# Fitting a minibinder to an anti-sigma factor antagonist

A surface that mixes hydrocarbon with polar and charged groups poses an awkward problem: a binder must displace water from the greasy parts without leaving the polar ones buried and unpaired. This site, on an anti-sigma factor antagonist from Streptosporangiales, was such a surface. Its helices presented aliphatic side chains among serines, an asparagine and arginines, while its loops added aspartates and a phenylalanine.

The target sequence, possibly one domain of the protein, was: MMHADADESGFSWIVTQQDGVAVLSATGDLDLASADEFHHGLSEAIAQAAPPLVVADMGAVEFCDSSGLNALIRASNAVESAGGRLVLSGLRPRLSRLLLVTGLDKHFAAADDVAAAASLLTSPDDARTTCA

The starting minibinder, 65 residues long, was: SNKRKLESKPGVYKLPDGETFVNVFDSENYEFTDEEIKLIEKAISGKASDEEYKKYHELEREVLQ

This is the structural model for those sequences.
């Protein structure tokens, strides 16, 4: 099932399902003007399941500022409060650098693409690397 | 106006009202006027007005472009 919307700034989002998880795909700048619309998309993604397993696909987000980073923190908190998990995918170099310089890289799980992110969300994973 | 390095570090700051604020400015690479530093420090401490937060975001767009 697909849910999508766009605001006047050109920011848009789509919620889809892939590999057993909800995928929130954002396009445009994530900043003060788009933060509320991003949260609307997140709410749609959370509604897909209980507990919500959510990938935020950032592959089409080139610009992000302090308001955008705060929106990501709020998103993580919202998913966690609903008993779920959030993984970011497709971080562009500018966004990846902002996470690093702010120390937020240690607060988010991230993967190269949606499939890898979904694998992190659906796998009890760490035990498999140490099986006897 | 004279510019100097921001002493505050980039990172996540907890505001008095329980909200968070993220300072994105890497003091190693950027210099700011006294007025800009005052603005950034107000934003980080939660003492900025709505208009001052708007000016902070305008500064971000200029610097991060």
């Amino acid at each position: 099932m697909m849910h999508a919307d766009a605001d006047e700034s050109g920011f848009s989002w789509i919620v889809t399902q892939q590999d057993g998880v909800a995928v929130l795909s954002a396009t445009g700048d994530l900043d003060l003007a788009s933060a509320d619309e991003f949260h609307h998309g997140l709410s749609e993604a959370i509604a897909q399941a209980a507990p919500p397993l959510v990938v935020a696909d950032m592959g089409a987000v080139e610009f992000c500022d302090s308001s955008g980073l705060n929106a990501l923190i709020r998103a993580s908190n919202a998913v966690e409060s609903a008993g779920g998990r959030l993984v970011l995918s497709g971080l562009r170099p500018r966004l990846s650098r902002l996470l690093l310089v702010t120390g937020l890289d240690k607060h988010f799980a991230a993967a190269d693409d949606v499939a890898a992110a979904a694998s992190l969300l659906t796998s009890p994973d760490d035990a498999r690397t140490t099986c006897a | 106006s004279n510019k100097r390095k921001l002493e505050s570090k980039p990172g996540v700051y907890k505001l008095p009202d329980g909200e968070t604020f993220v300072n994105v400015f890497d003091s190693e690479n950027y210099e700011f006027t006294d007025e800009e530093i005052k603005l950034i420090e107000k934003a980080i401490s939660g003492k900025a007005s709505d208009e001052e937060y708007k000016k902070y975001h305008e500064l971000e767009r200029e610097v991060l472009q």

Nothing was measured in a lab; every structure and outcome was a computed prediction. A script made each variant from the running best, initially the starting design.

## The first strand and second helix

The first variant, G11S, put a side chain on a glycine in the binder's first strand that only grazed the target's T102. Following this replacement, the target was predicted to be bound far worse than by the running best. The binder could no longer be placed with confidence. Perhaps the position had no room for a side chain, or needed a backbone conformation that glycine adopts most easily.

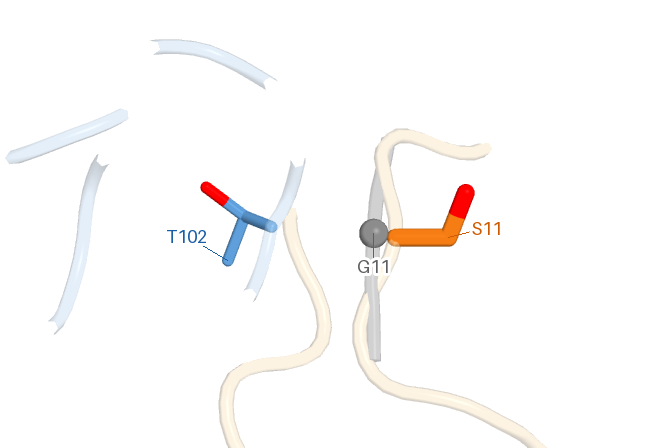
G11S is shown beside the target's T102, with the old residue in gray, the new one in orange and the target in blue. Here and below, any dashes link polar atoms that lie close in one sampled model; the text goes by what most predictions agree on, which may be fewer bonds.

H57W replaced a histidine in the binder's second helix that lay against the target's L32 and hydrogen-bonded to its S67. The binder with H57W outbound the running best in the prediction, and the replacement was carried forward. The tryptophan kept the contact with L32 but not the hydrogen bond, so the gain plausibly came from a broader ring covering the leucine.

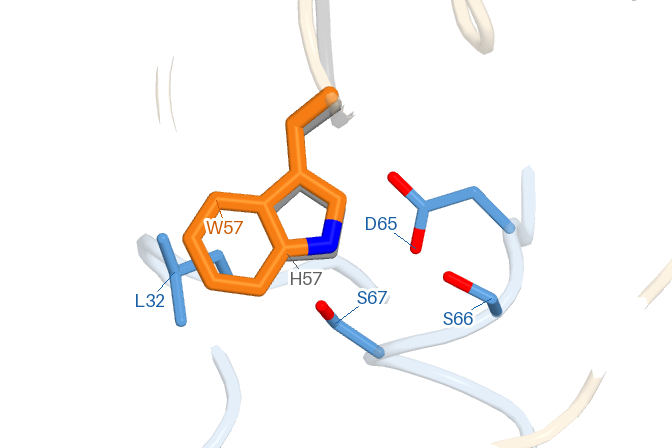
H57W is shown with the target's L32, D65, S66 and S67.

## The second strand and nearby loop

F21Y added a hydroxyl to a ring in the binder's second strand that just brushed the target's S66. In terms of predicted binding, it was a long step backward from the running best. The tyrosine found no lasting partner on the target, and the binder's neighboring V22 lost its contact with S66, suggesting that the strand had shifted.

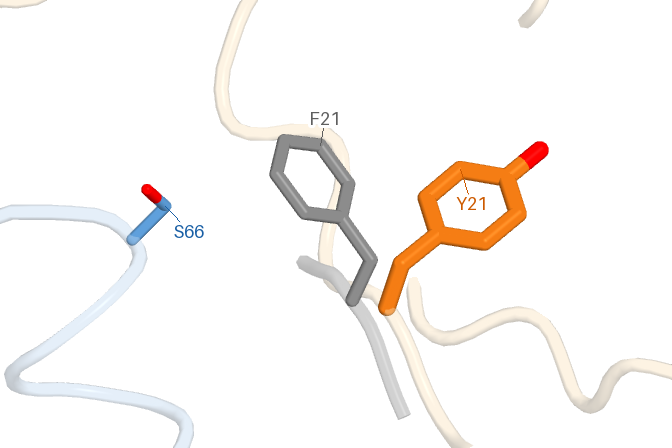
F21Y is shown beside the target's S66.

V22K changed that neighboring valine, which nestled among the target's S66, L69, N70 and T102. With this replacement, the target was expected to be bound far more weakly than by the running best. No reliable arrangement of the complex emerged. A long, charged lysine was probably hard to bury where a compact hydrocarbon had fitted.

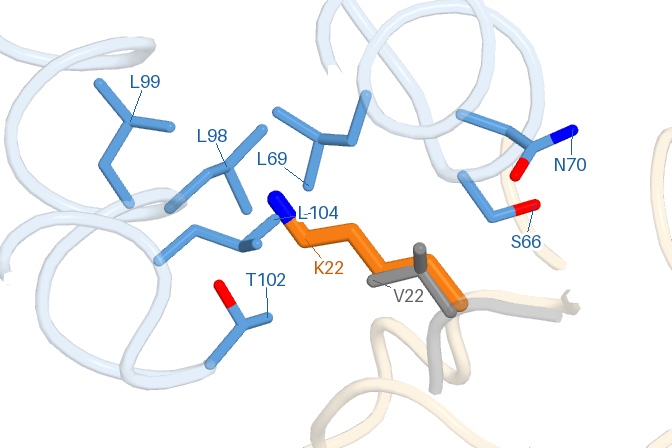
V22K, laid onto the earlier design's pose, is shown among the target's S66, L69, N70, L98, L99, T102 and L104.

S8A+F21Y changed a binder loop serine with no persistent target contact, along with the phenylalanine that grazed the target's S66. The binder with this pair was predicted to underperform the running best by a wide margin. A8 stayed clear of the target, while Y21 now rested against S66. That closer contact did not explain the loss, although the result resembled that of F21Y alone.

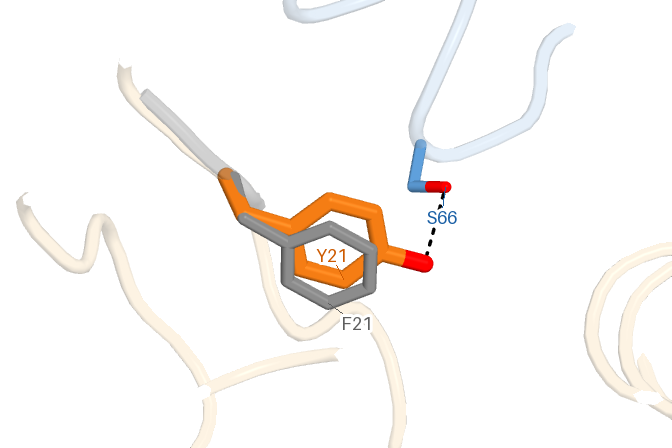
F21Y, from S8A+F21Y, is shown beside the target's S66.

F21Y+V24P combined the same ring replacement with a change to a binder loop valine that sat against the target's S66 and L98. For computed binding, this was a step backward from the running best. P24 kept S66 but lost L98, and Y21 brushed the target's N70. Elsewhere, the binder's T20 lost its hydrogen bond to N70, while its D26 gained a salt bridge to the target's R97. The lost contacts may have outweighed the new ion pair, but proline was never tested alone.

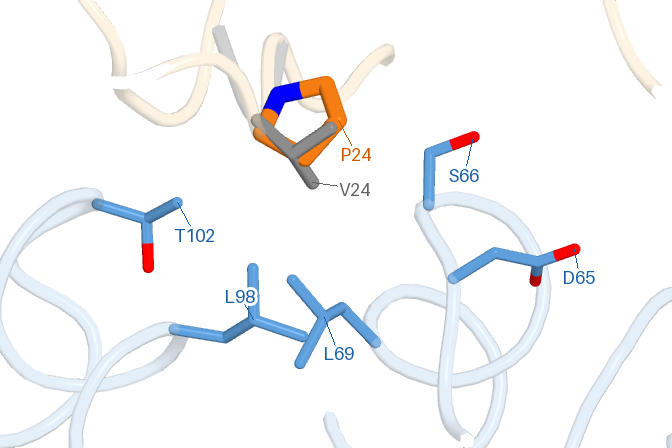
V24P, from F21Y+V24P, is shown with the target's D65, S66, L69, L98 and T102.

## The binder's helices

K38E reversed the charge of a lysine in the binder's first helix that had no regular contact with the target. Following K38E, the target was predicted to be bound about as well as by the running best. The glutamate found no partner either, which probably explained the indifference, and it was not kept.

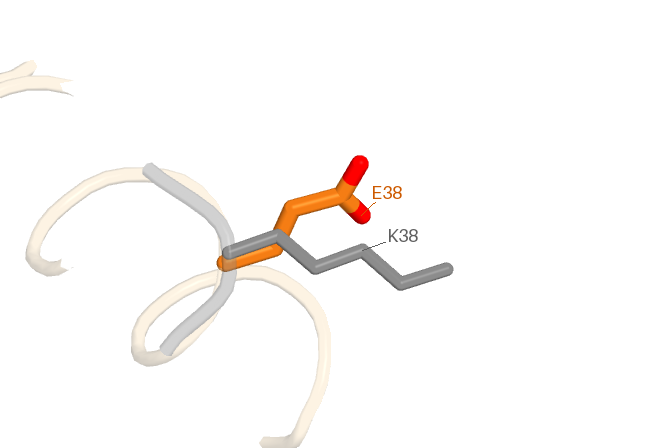
K38E is shown with no target residue close enough to draw.

R61K replaced an arginine in the binder's second helix that formed salt bridges with the target's D29 and D31 and leaned on its F63. The binder with R61K fell far short of the running best in the prediction. Although still positive, the lysine held none of those contacts. Arginine's flat guanidinium can engage neighboring carboxylates while lying against a ring, and that geometry seemed to matter beyond the charge.

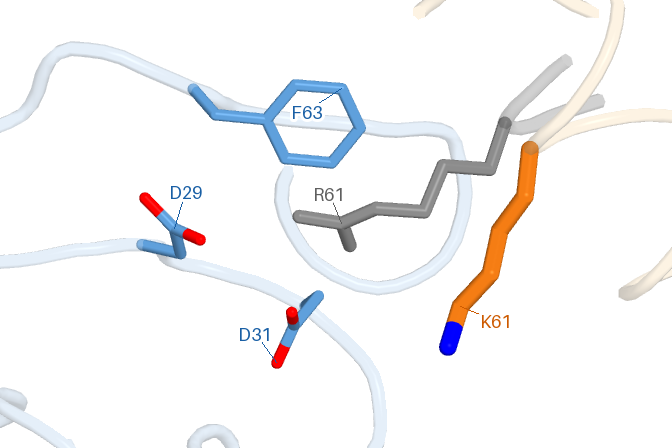
R61K is shown with the target's D29, D31 and F63.

E60T shortened a binder glutamate that lay against the target's D65 and S66, hydrogen-bonding to both the backbone and side chain of the serine. In modelled binding, it was a large step backward from the running best. The binder's position became uncertain. Threonine removed a negative charge from beside D65, but presumably could not reach far enough to preserve the hydrogen bonds.

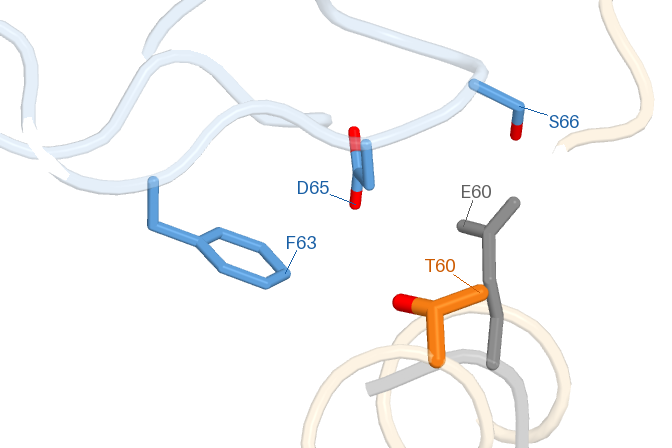
E60T is shown with the target's F63, D65 and S66.

## Around the target's S66 and N70

V24I added one carbon to the binder valine that met the target's S66 and L98. After this replacement, the target was expected to be bound less well than by the running best. Isoleucine touched the same residues, so the contacts offered no explanation. Together with the proline variant, the result hinted at a preference for valine's particular shape.

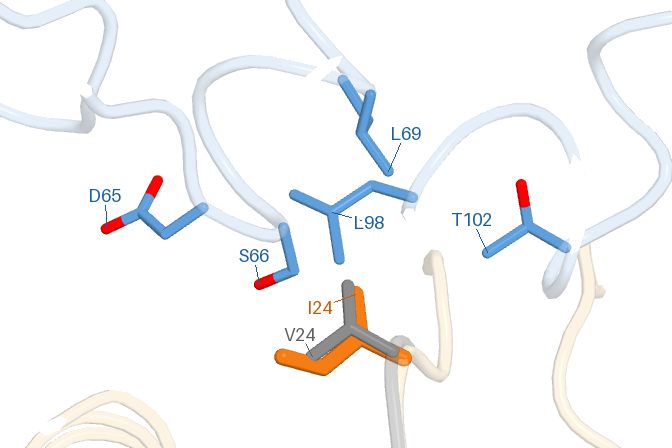
V24I is shown with the target's D65, S66, L69, L98 and T102.

F21Y+Y56I changed two binder rings, on the second strand and second helix, each of which only skimmed the target's S66. The binder with this pair was predicted to outbind the running best, and both replacements were carried forward. Y21 lightly touched the target's S66 and N70, whereas I56 made no sustained contact. The binder's T20 gained a backbone hydrogen bond to N70, and its V22 lost contact with S66. Since F21Y alone had fared badly, the smaller residue at 56 may have made room for the tyrosine, though Y56I was not tried separately.

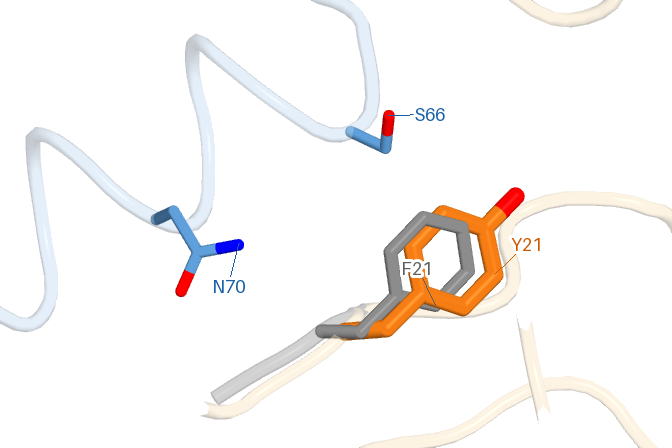
F21Y, from F21Y+Y56I, is shown with the target's S66 and N70.

D17N neutralized a binder loop aspartate that had no settled partner on the target. In terms of predicted binding, it was neither a gain nor a loss relative to the running best, and it was not kept. The asparagine also stayed unengaged. The backbone hydrogen bond between the binder's T20 and the target's N70 disappeared, a reason not to credit that bond with the preceding gain.

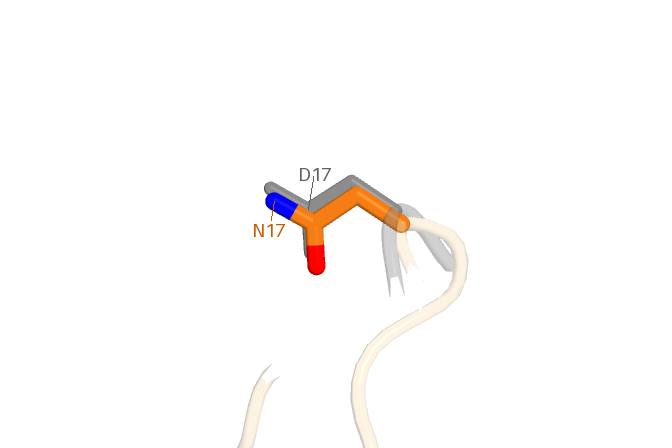
D17N is shown with no target residue near enough to draw.

Y21F+E60A removed the hydroxyl from the binder tyrosine that brushed the target's S66 and N70, and truncated the glutamate bonded to S66. Following these replacements, the target was predicted to be bound far worse than by the running best. No trustworthy placement was found. The two effects could not be separated, but the result agreed with E60T in pointing to the glutamate's hydrogen bonds.

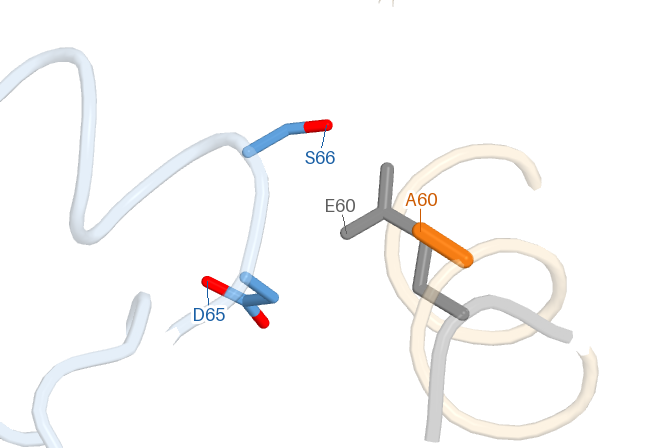
E60A, from Y21F+E60A, is shown with the target's D65 and S66.

## The margins of the interface

F32A removed a ring from a binder loop position with no consistent target contact. The binder with F32A outbound the running best in the calculation, and the replacement was kept. The alanine did not engage the target either, but the binder's V12 now met the target's I73, and the binder's L64 met the target's L98. The effect was probably indirect, with the binder settling differently against these hydrophobic side chains.

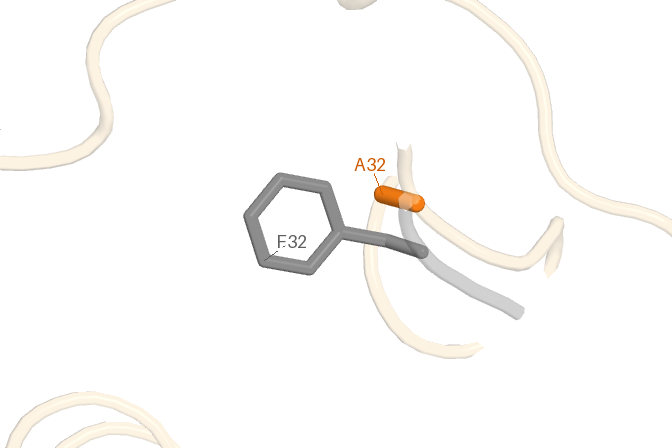
F32A is shown with no target residue within drawing distance.

N23I replaced an asparagine in the binder's second strand that made only glancing contact with the target's T102. For predicted binding, this was a major step backward from the running best. The complex could not be modelled confidently. So slight a contact did not explain the loss; the amide may instead have supported the binder's own local structure.

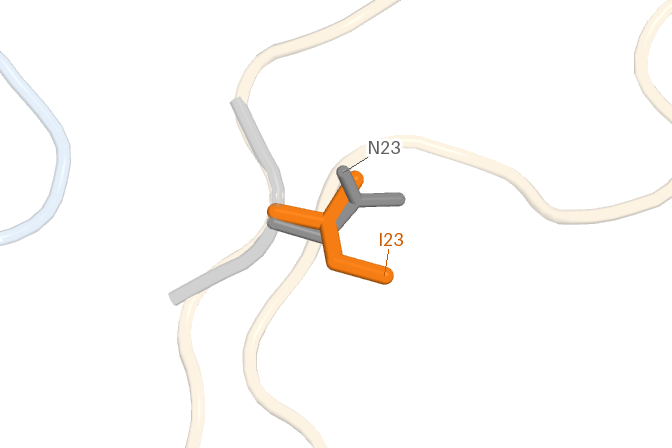
N23I is shown with no target residue close enough to include.

G11A placed a methyl group on the binder glycine that grazed the target's T102. Following G11A, the target was expected to be bound far worse than by the running best. The alanine still only grazed T102, leaving no obvious change in contact to blame. As with serine, crowding or backbone strain seemed the likeliest cause.

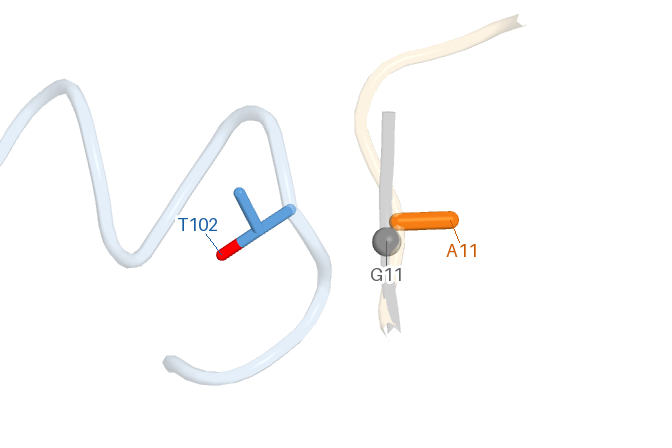
G11A is shown beside the target's T102.

## The interface as a whole

The best design carried F21Y+F32A+Y56I+H57W. Its interface was modelled with confidence, and it was predicted to bind far better than the starting design.

Its sequence was: SNKRKLESKPGVYKLPDGETYVNVFDSENYEATDEEIKLIEKAISGKASDEEYKKIWELEREVLQ

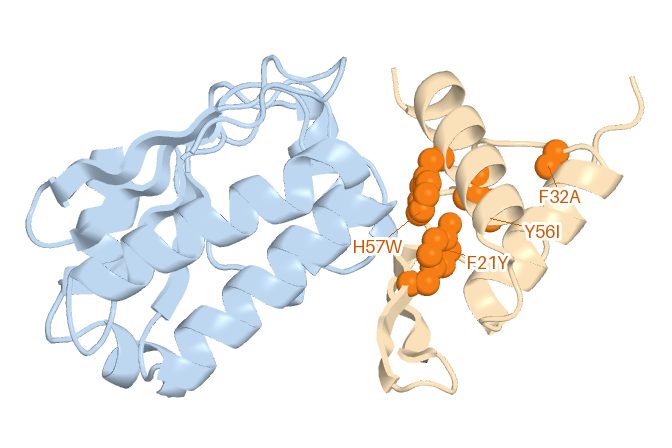
The whole final complex is shown with the target in pale blue, the binder in pale orange and the side chains that differ from the start as orange spheres.

On the binder's second helix, the predictions favored arginine at 61, pairing with the target's D29 and D31 beside F63, and glutamate at 60, hydrogen-bonding to the target's S66 despite the nearby D65. They also favored tryptophan at 57, which covered the target's L32 and, in the final model, hydrogen-bonded to its S66 and S67.

Against the target's hydrophobic patch, they favored compact nonpolar side chains. The binder's V22 ended up against L69 and T102, and its V24 against S66 and L98. The binder's P10, V12 and L64 extended that cover, and its T20 hydrogen-bonded to the target's N70, although these positions were never varied. Away from the main contacts, the preferences were alanine at 32, and tyrosine at 21 only when accompanied by isoleucine at 56.

The changes to avoid, on these predictions, were lysine at binder positions 22 or 61, a shorter side chain at 60, and isoleucine at 24. They also argued for leaving the binder's G11 and N23 alone, however lightly those residues touched the target.